# Side-chain swaps in a nanobody against a winged helix domain

The nanobody covered a surface of helices, strands and a loop on its target, a winged helix DNA-binding domain-containing protein. Lysines and arginines lay there alongside small polar residues and hydrophobic side chains. All structures and binding outcomes described here were computed predictions, not measurements.

Target sequence: MTHPRHALDGLIHAPVRLSVMALLAAAETAESRFLRDTVEIGGSLLSRHIDTLEKAGHVRVEKGFVGKRSRTWLPLTDSGRAAFQDYTSALRRITGADLASGRDPGRPPPPGDPSRPPATRA

Starting nanobody: ELQLVESGGGLVQAGGSLTVSCAASGFTFSSYEMGWSRQAPGKERELVAAIRTSGRTFYADTVKGRFTISRDNAKNTLYLQMNSLKPEDTAMYYCAAGKGLFVFQGDDDDDYWGQGTQVTVSG

Structure prediction before any mutation:
Amino acid sequence: MTHPRHALDGLIHAPVRLSVMALLAAAETAESRFLRDTVEIGGSLLSRHIDTLEKAGHVRVEKGFVGKRSRTWLPLTDSGRAAFQDYTSALRRITGADLASGRDPGRPPPPGDPSRPPATRA
Amino acid sequence: ELQLVESGGGLVQAGGSLTVSCAASGFTFSSYEMGWSRQAPGKERELVAAIRTSGRTFYADTVKGRFTISRDNAKNTLYLQMNSLKPEDTAMYYCAAGKGLFVFQGDDDDDYWGQGTQVTVSG
Repeated sequence: MTHPRHALDGLIHAPVRLSVMALLAAAETAESRFLRDTVEIGGSLLSRHIDTLEKAGHVRVEKGFVGKRSRTWLPLTDSGRAAFQDYTSALRRITGADLASGRDPGRPPPPGDPSRPPATRA
Repeated sequence: ELQLVESGGGLVQAGGSLTVSCAASGFTFSSYEMGWSRQAPGKERELVAAIRTSGRTFYADTVKGRFTISRDNAKNTLYLQMNSLKPEDTAMYYCAAGKGLFVFQGDDDDDYWGQGTQVTVSG
């Protein structure tokens, strides 16, 4: 039996990096200017966070030319998308999103209920 | 103060080769993204090559396979080796420096440029 906090990816569990990952998951890929404006940080700080995500294998950095200027795109990798999905699942379990659906996950069964199998969740 | 000084420009025949260089000072060279842009008379400045602090390089399609950007962090010097030169490569070539992954996009105040060195390719 493992508490869901152990599934929180520490690199994603940071305010700016969480915001970036969420935007990239929704948009599939995003230009650096869009990210800077949406998460309201400077380019230098965003670069540091992107470096962290790239080193973890969550994001690729693709550069190209649009007209006569550089442009940078930041697609999620397949493993980054999977890591974000695992992160959001763990966060929902921690914050009680399942409880907000009107479901009561319950306490352990009362003593003397042998028909209930042990918890086997990972 | 951050300074970028280009040199090595000159007149070269079409099909020839030339190396331009950029001496940098006033900042930690190894922590900056570097690049080369060019501007021909009457045309907009265009980025032709960039090199990240990691050494990863990027090239405009018009120069790919002919130009090679490199950096020597020990000498604080950026290079552009230009081979198979064409008359349309004639331009003022500018060294550029910026910090972070999003440099040279035209929307970042932290990009710095040198005064340029002229490259003229005659047919």

Residues are numbered sequentially along each chain, not by an antibody scheme. At the start, the nanobody's CDR3 loop spanned the helices and strands, while CDR2 and the framework lay along target Lys63 to Ser70. Each mutant was built on, and compared with, the working design, meaning the best so far.

## 1. Arg52Leu

In summary, Arg52Leu was a large predicted improvement. In CDR2, Arg52 had formed a salt bridge with target Glu54, whereas leucine rested against target Lys63. The binder shifted, bringing its Phe58 onto target Phe65 and its Leu101 onto target Leu46, while some other contacts lapsed. Leucine may have suited the lysine's hydrocarbon stem better than another positive charge did. This mutant became the working design.

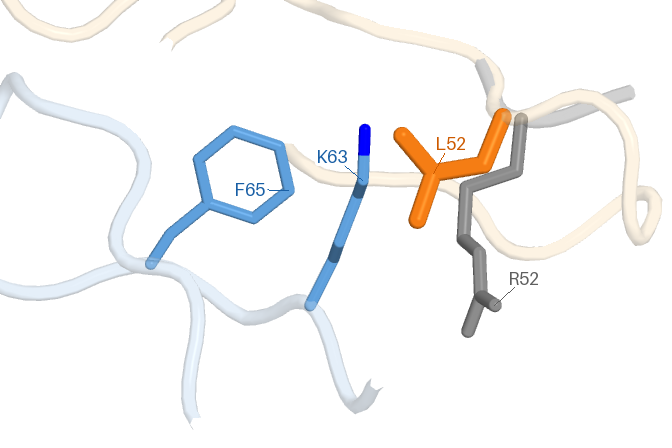
Arg52Leu near target Lys63 and Phe65, with the old binder laid onto the new pose (old side chain gray, new one orange, target residues blue). These views use one predicted model apiece and draw its polar contacts as dashes; a bond that most other predictions lack is treated as absent in the text.

## 2. Leu52Lys, Phe58Asn and Phe102Val

The predicted binding verdict on these swaps was much worse. Binder Leu52 had touched target Lys63, Phe58 had met target Phe65, and Phe102 in CDR3 had lain against the helices. The mutant could not be placed reliably on the target. Lost hydrophobic packing was a plausible cause, though no single swap could be blamed.

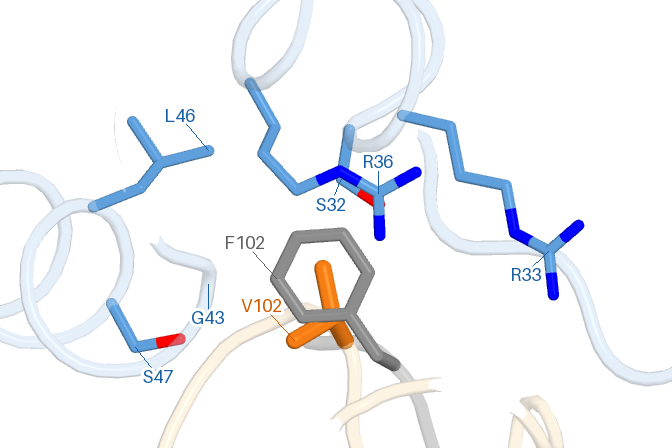
Phe102Val near target Ser32, Arg33, Arg36 and Gly43.

## 3. Glu33Asp

Glu33Asp left the nanobody predicted to bind about as well as before. The shorter CDR1 side chain preserved the salt bridge to target Lys63, suggesting that either acid could reach it. The swap was not kept.

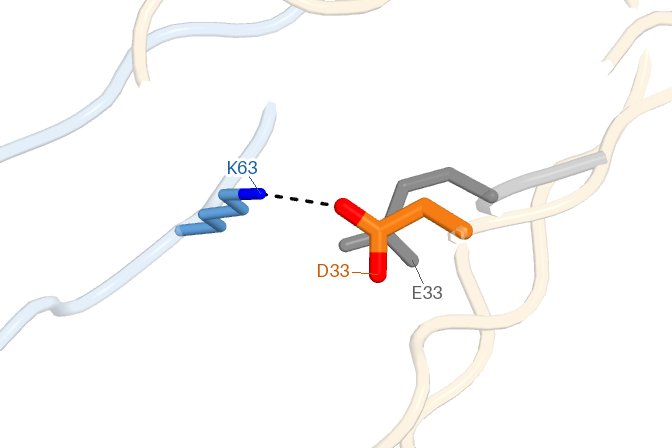
Glu33Asp beside target Lys63.

## 4. Glu33Asp, Phe58Leu and Gln105Asp

Applied together, these swaps yielded a tighter predicted binder. Leu58 lay along target Lys63, Gly64 and Phe65, where phenylalanine had met only Phe65. In CDR3, residue 105 moved its backbone hydrogen bond from target Arg69 to Arg71, while Asp33 only grazed target Lys63. This mutant alone could not apportion the credit, and all three swaps were carried forward.

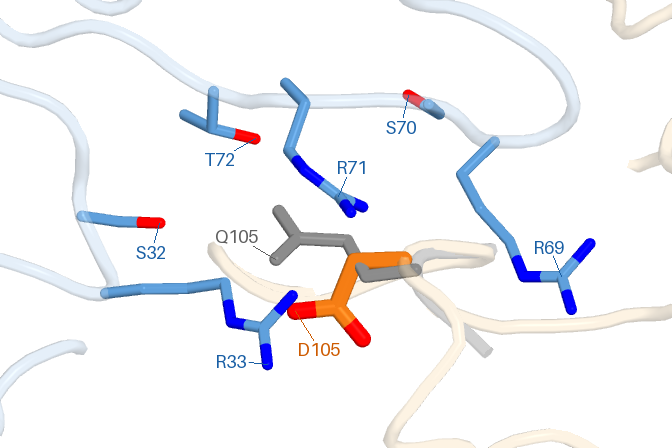
Gln105Asp near target Arg69, Ser70, Arg71 and Thr72.

## 5. Val103Leu

Val103Leu amounted to a predicted setback. The larger CDR3 side chain kept its contact with target Lys63 and reached Ser70, but the binder's framework lost contacts with target Lys68 and Ser70. That trade may have been unfavorable, and valine stayed.

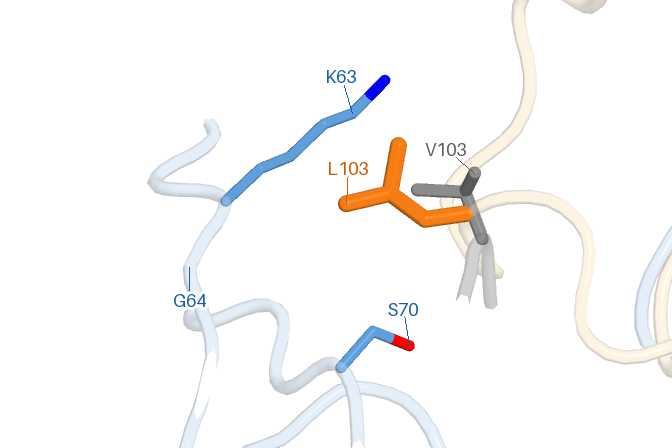
Val103Leu near target Lys63, Gly64 and Ser70.

## 6. Phe104Ala

With Phe104Ala, predicted binding worsened sharply, and no dependable complex emerged. Binder Phe104 had made a backbone-to-backbone hydrogen bond with target Ser70. Alanine could make that bond too, so the contact did not explain the loss. Perhaps the ring had supported the shape of CDR3.

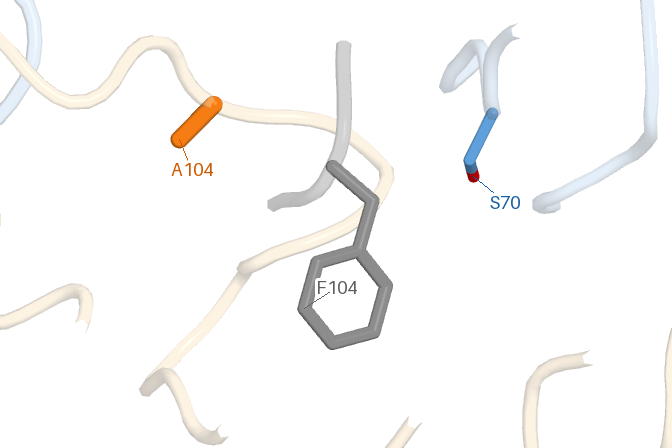
Phe104Ala beside target Ser70, with the mutant laid onto the earlier pose.

## 7. Leu58Phe, Asp105Gly and Asp111Asn

These swaps made the nanobody bind far worse in the prediction. Phe58 lacked leucine's contact with target Lys63, and Gly105 lost the backbone hydrogen bond to target Arg71. Binder residue 111 had no consistent partner in either form. Glycine may have loosened CDR3, but its effect was not isolated.

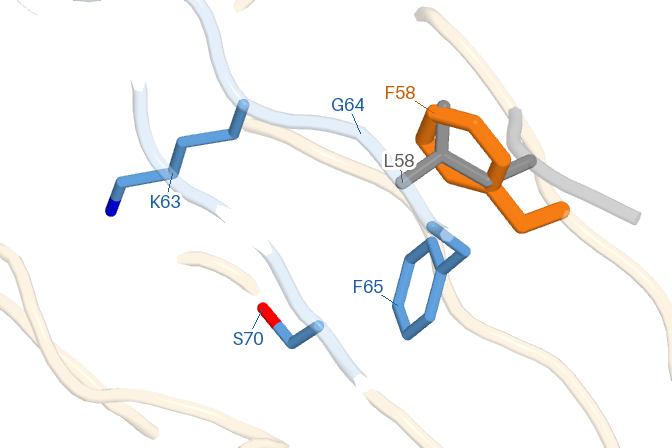
Leu58Phe near target Lys63, Gly64 and Phe65.

## 8. Phe102Ala, Phe104Leu and Asp105Phe

This combination yielded a much looser predicted binder. Binder Phe102 had contacted target Ser32, Arg33, Arg36 and Gly43, while residues 104 and 105 had hydrogen-bonded to target Ser70 and Arg71. The new arrangement was too uncertain to read, but the swaps may have disturbed both parts of that footing.

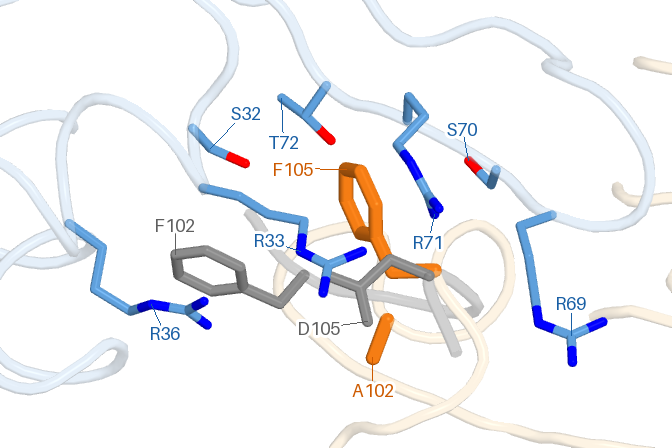
Asp105Phe and Phe102Ala, laid onto the earlier pose, near target Arg33, Arg36, Ser70 and Arg71.

## 9. Leu101Gln, Asp105Arg and Asp107Lys

In sum, these swaps were a large predicted setback. Binder Leu101 had nestled among target Leu46, Ile50 and Val61, and Asp107 had paired with target Arg33 and Arg36. No trustworthy placement was found. Replacing acids with bases beside a positive surface probably caused repulsion, and losing the leucine may have added to the cost.

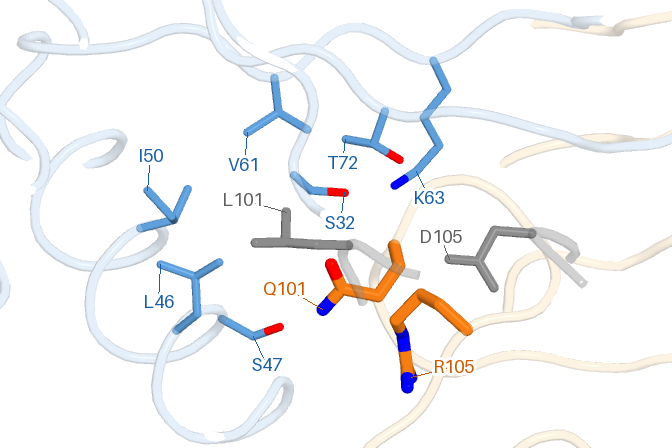
Leu101Gln and Asp105Arg, laid onto the earlier pose, with target Leu46, Ile50, Val61 and Thr72.

## 10. Asp105Gln

The verdict on Asp105Gln was that predicted binding held steady. Glutamine leaned on target Arg33 in place of the backbone bond to Arg71, and binder Asp33 regained its salt bridge. Since Glu33Asp alone had also been neutral, Phe58Leu seemed the likeliest source of the gain in mutant 4. The working design kept Asp105.

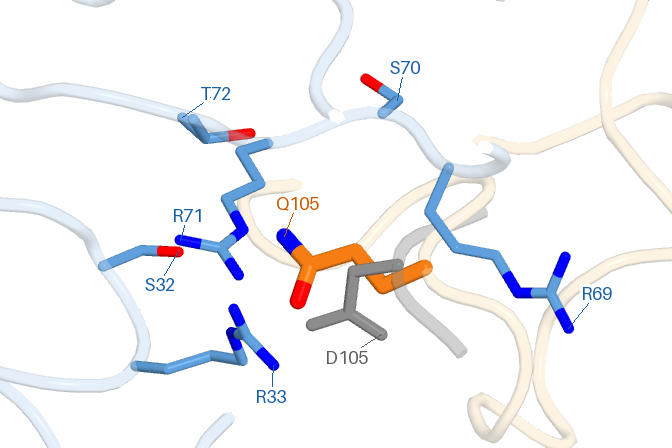
Asp105Gln near target Arg33, Ser70 and Arg71.

## 11. Leu58Phe, Gly100Arg and Phe102Tyr

With these swaps, the nanobody was predicted to bind far worse, and its position became uncertain. Binder Leu58 and the Gly100 backbone had both engaged target Lys63, while Phe102 had faced the helices. Arginine may have crowded or repelled that lysine, although either aromatic swap could also have contributed.

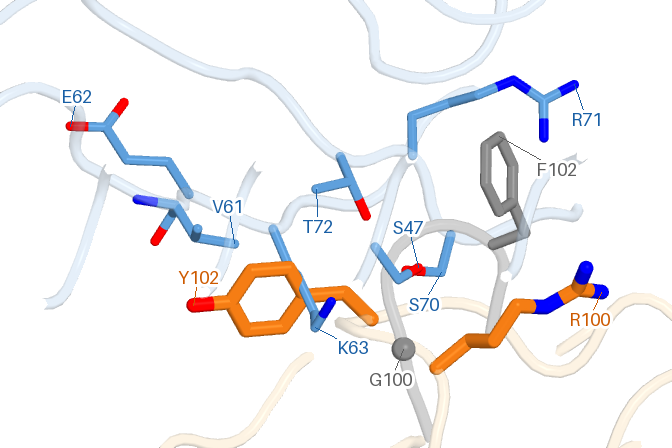
Phe102Tyr and Gly100Arg, laid onto the earlier pose, near target Ser47, Lys63, Ser70 and Thr72.

## 12. Arg56Asp

Arg56Asp yielded a binder predicted to be roughly equivalent to the working design. In CDR2, Arg56 had hydrogen-bonded to the backbone of target Lys63, whereas aspartate found no lasting contact. The bond therefore appeared dispensable, but the swap was not adopted.

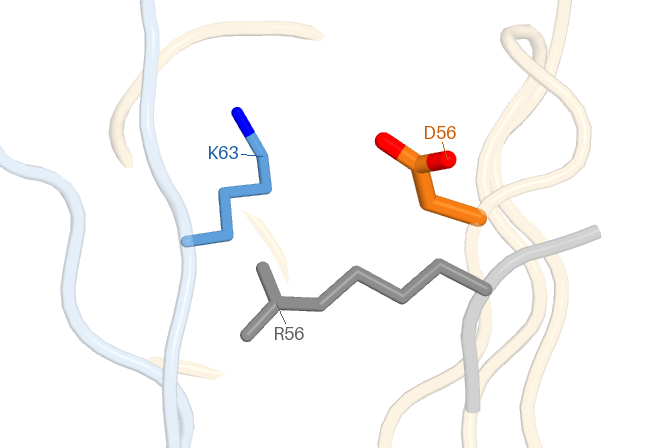
Arg56Asp near target Lys63.

## 13. Leu101Gln

On its own, Leu101Gln was a predicted setback. Glutamine added hydrogen bonds to target Ser47 and Asp51 but no longer packed against Ser32 or Leu46. Those bonds apparently did not repay the cost of placing an amide in a largely hydrophobic patch, and leucine stayed.

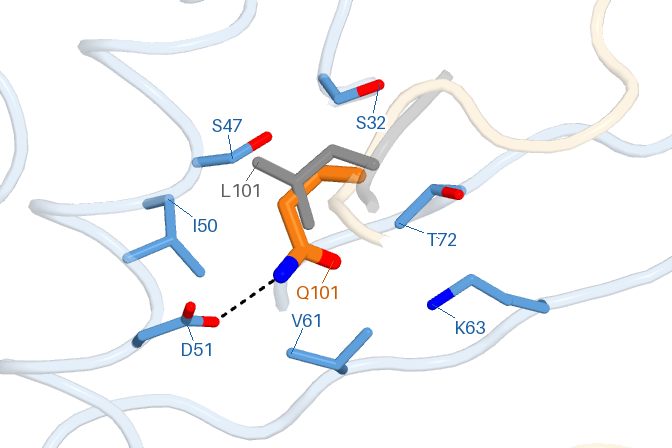
Leu101Gln among target Ser47, Ile50, Asp51 and Val61.

## 14. Arg56Gln, Val103Leu and Asp105Gln

With these swaps, predicted binding improved. Gln56 only brushed target Lys63, Leu103 spanned target Lys63 and Ser70, and Gln105 lay against target Arg69 and Ser70, hydrogen-bonding to the latter's backbone. Binder Asp33 and Asp110 gained salt bridges to target Lys63 and Arg48, respectively, and Phe102 gained a backbone hydrogen bond to target Ser70.

The framework lost the same contacts as in mutant 5, but here the gains may have compensated. Alone, Val103Leu had hurt, Asp105Gln had been neutral and Arg56Gln was untested, so the credit belonged to the set. All three entered the working design.

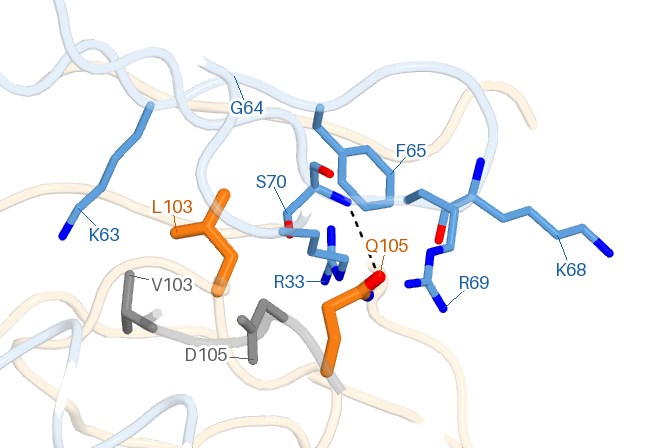
Asp105Gln and Val103Leu near target Lys63, Arg69 and Ser70, with the old binder laid onto the new pose.

## 15. Asp33Asn, Tyr59Glu and Phe102His

These swaps made modeled binding much weaker. Asn33 could not keep the salt bridge to target Lys63, and binder residue 59 only skimmed target Phe65 in either form. His102 hydrogen-bonded to target Ser32 but lost touch with Gly43 and Ser70. Both the missing charge and the smaller, more polar ring could have mattered.

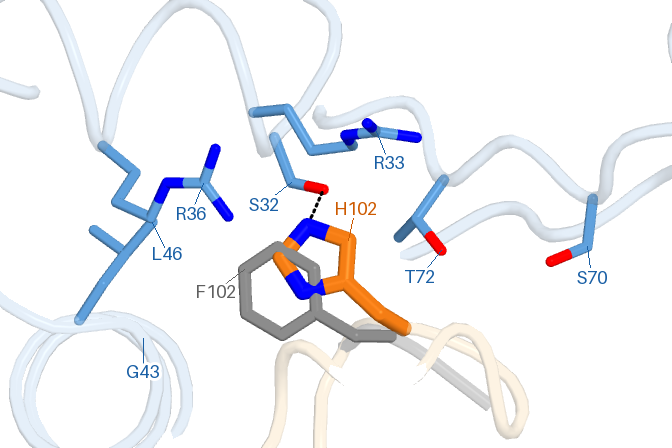
Phe102His near target Ser32, Arg33, Gly43 and Ser70.

## 16. Leu101Tyr, Asp108Leu and Asp109Ser

Together, these swaps yielded a far looser predicted binder, with no reliable placement. Leu101 had sat against target Leu46, Ile50 and Leu74, Asp108 had hydrogen-bonded to target Ser47, and Asp109 had scarcely reached target Ser44. Tyrosine may have been too bulky, and removing the acids may have reduced attraction to the basic surface.

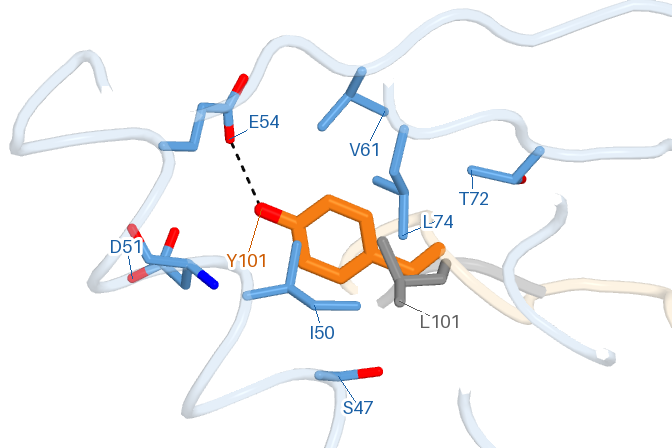
Leu101Tyr, laid onto the earlier pose, near target Ser47, Ile50, Val61 and Leu74.

## The best design and what the predictions favored

Mutant 14 was the best design, ranking far above the start in predicted binding, with a moderately confident modeled interface. It carried Glu33Asp, Arg52Leu, Arg56Gln, Phe58Leu and Val103Leu, and position 105 had returned to glutamine.

Final nanobody: ELQLVESGGGLVQAGGSLTVSCAASGFTFSSYDMGWSRQAPGKERELVAAILTSGQTLYADTVKGRFTISRDNAKNTLYLQMNSLKPEDTAMYYCAAGKGLFLFQGDDDDDYWGQGTQVTVSG

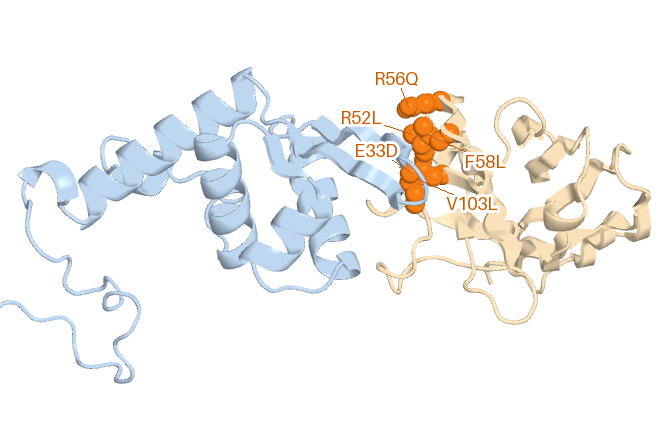
The final complex, with the target pale blue, the binder pale orange and side chains that differ from the start as orange spheres.

The predictions favored a hydrophobic CDR3 core, with Leu101 against target Leu46, Ile50 and Leu74, Phe102 against target Ser32, Arg33 and Gly43, and Phe104 retained, possibly for loop shape. Along target Lys63 to Phe65, they favored leucines at binder positions 52 and 58. Acids at binder positions 33, 107 and 110 met the surrounding positive charges. Position 56 was tolerant, position 105 accepted glutamine or aspartate, and Leu103 was favored only in combination.

The single swaps to avoid were glutamine at 101 and alanine at 104. Mutants that replaced Phe102, added positive charge to CDR3 or removed its acids at 107 to 111 also fared badly, though always alongside other swaps. Overall, the predictions favored closely fitting nonpolar side chains bordered by negative charge.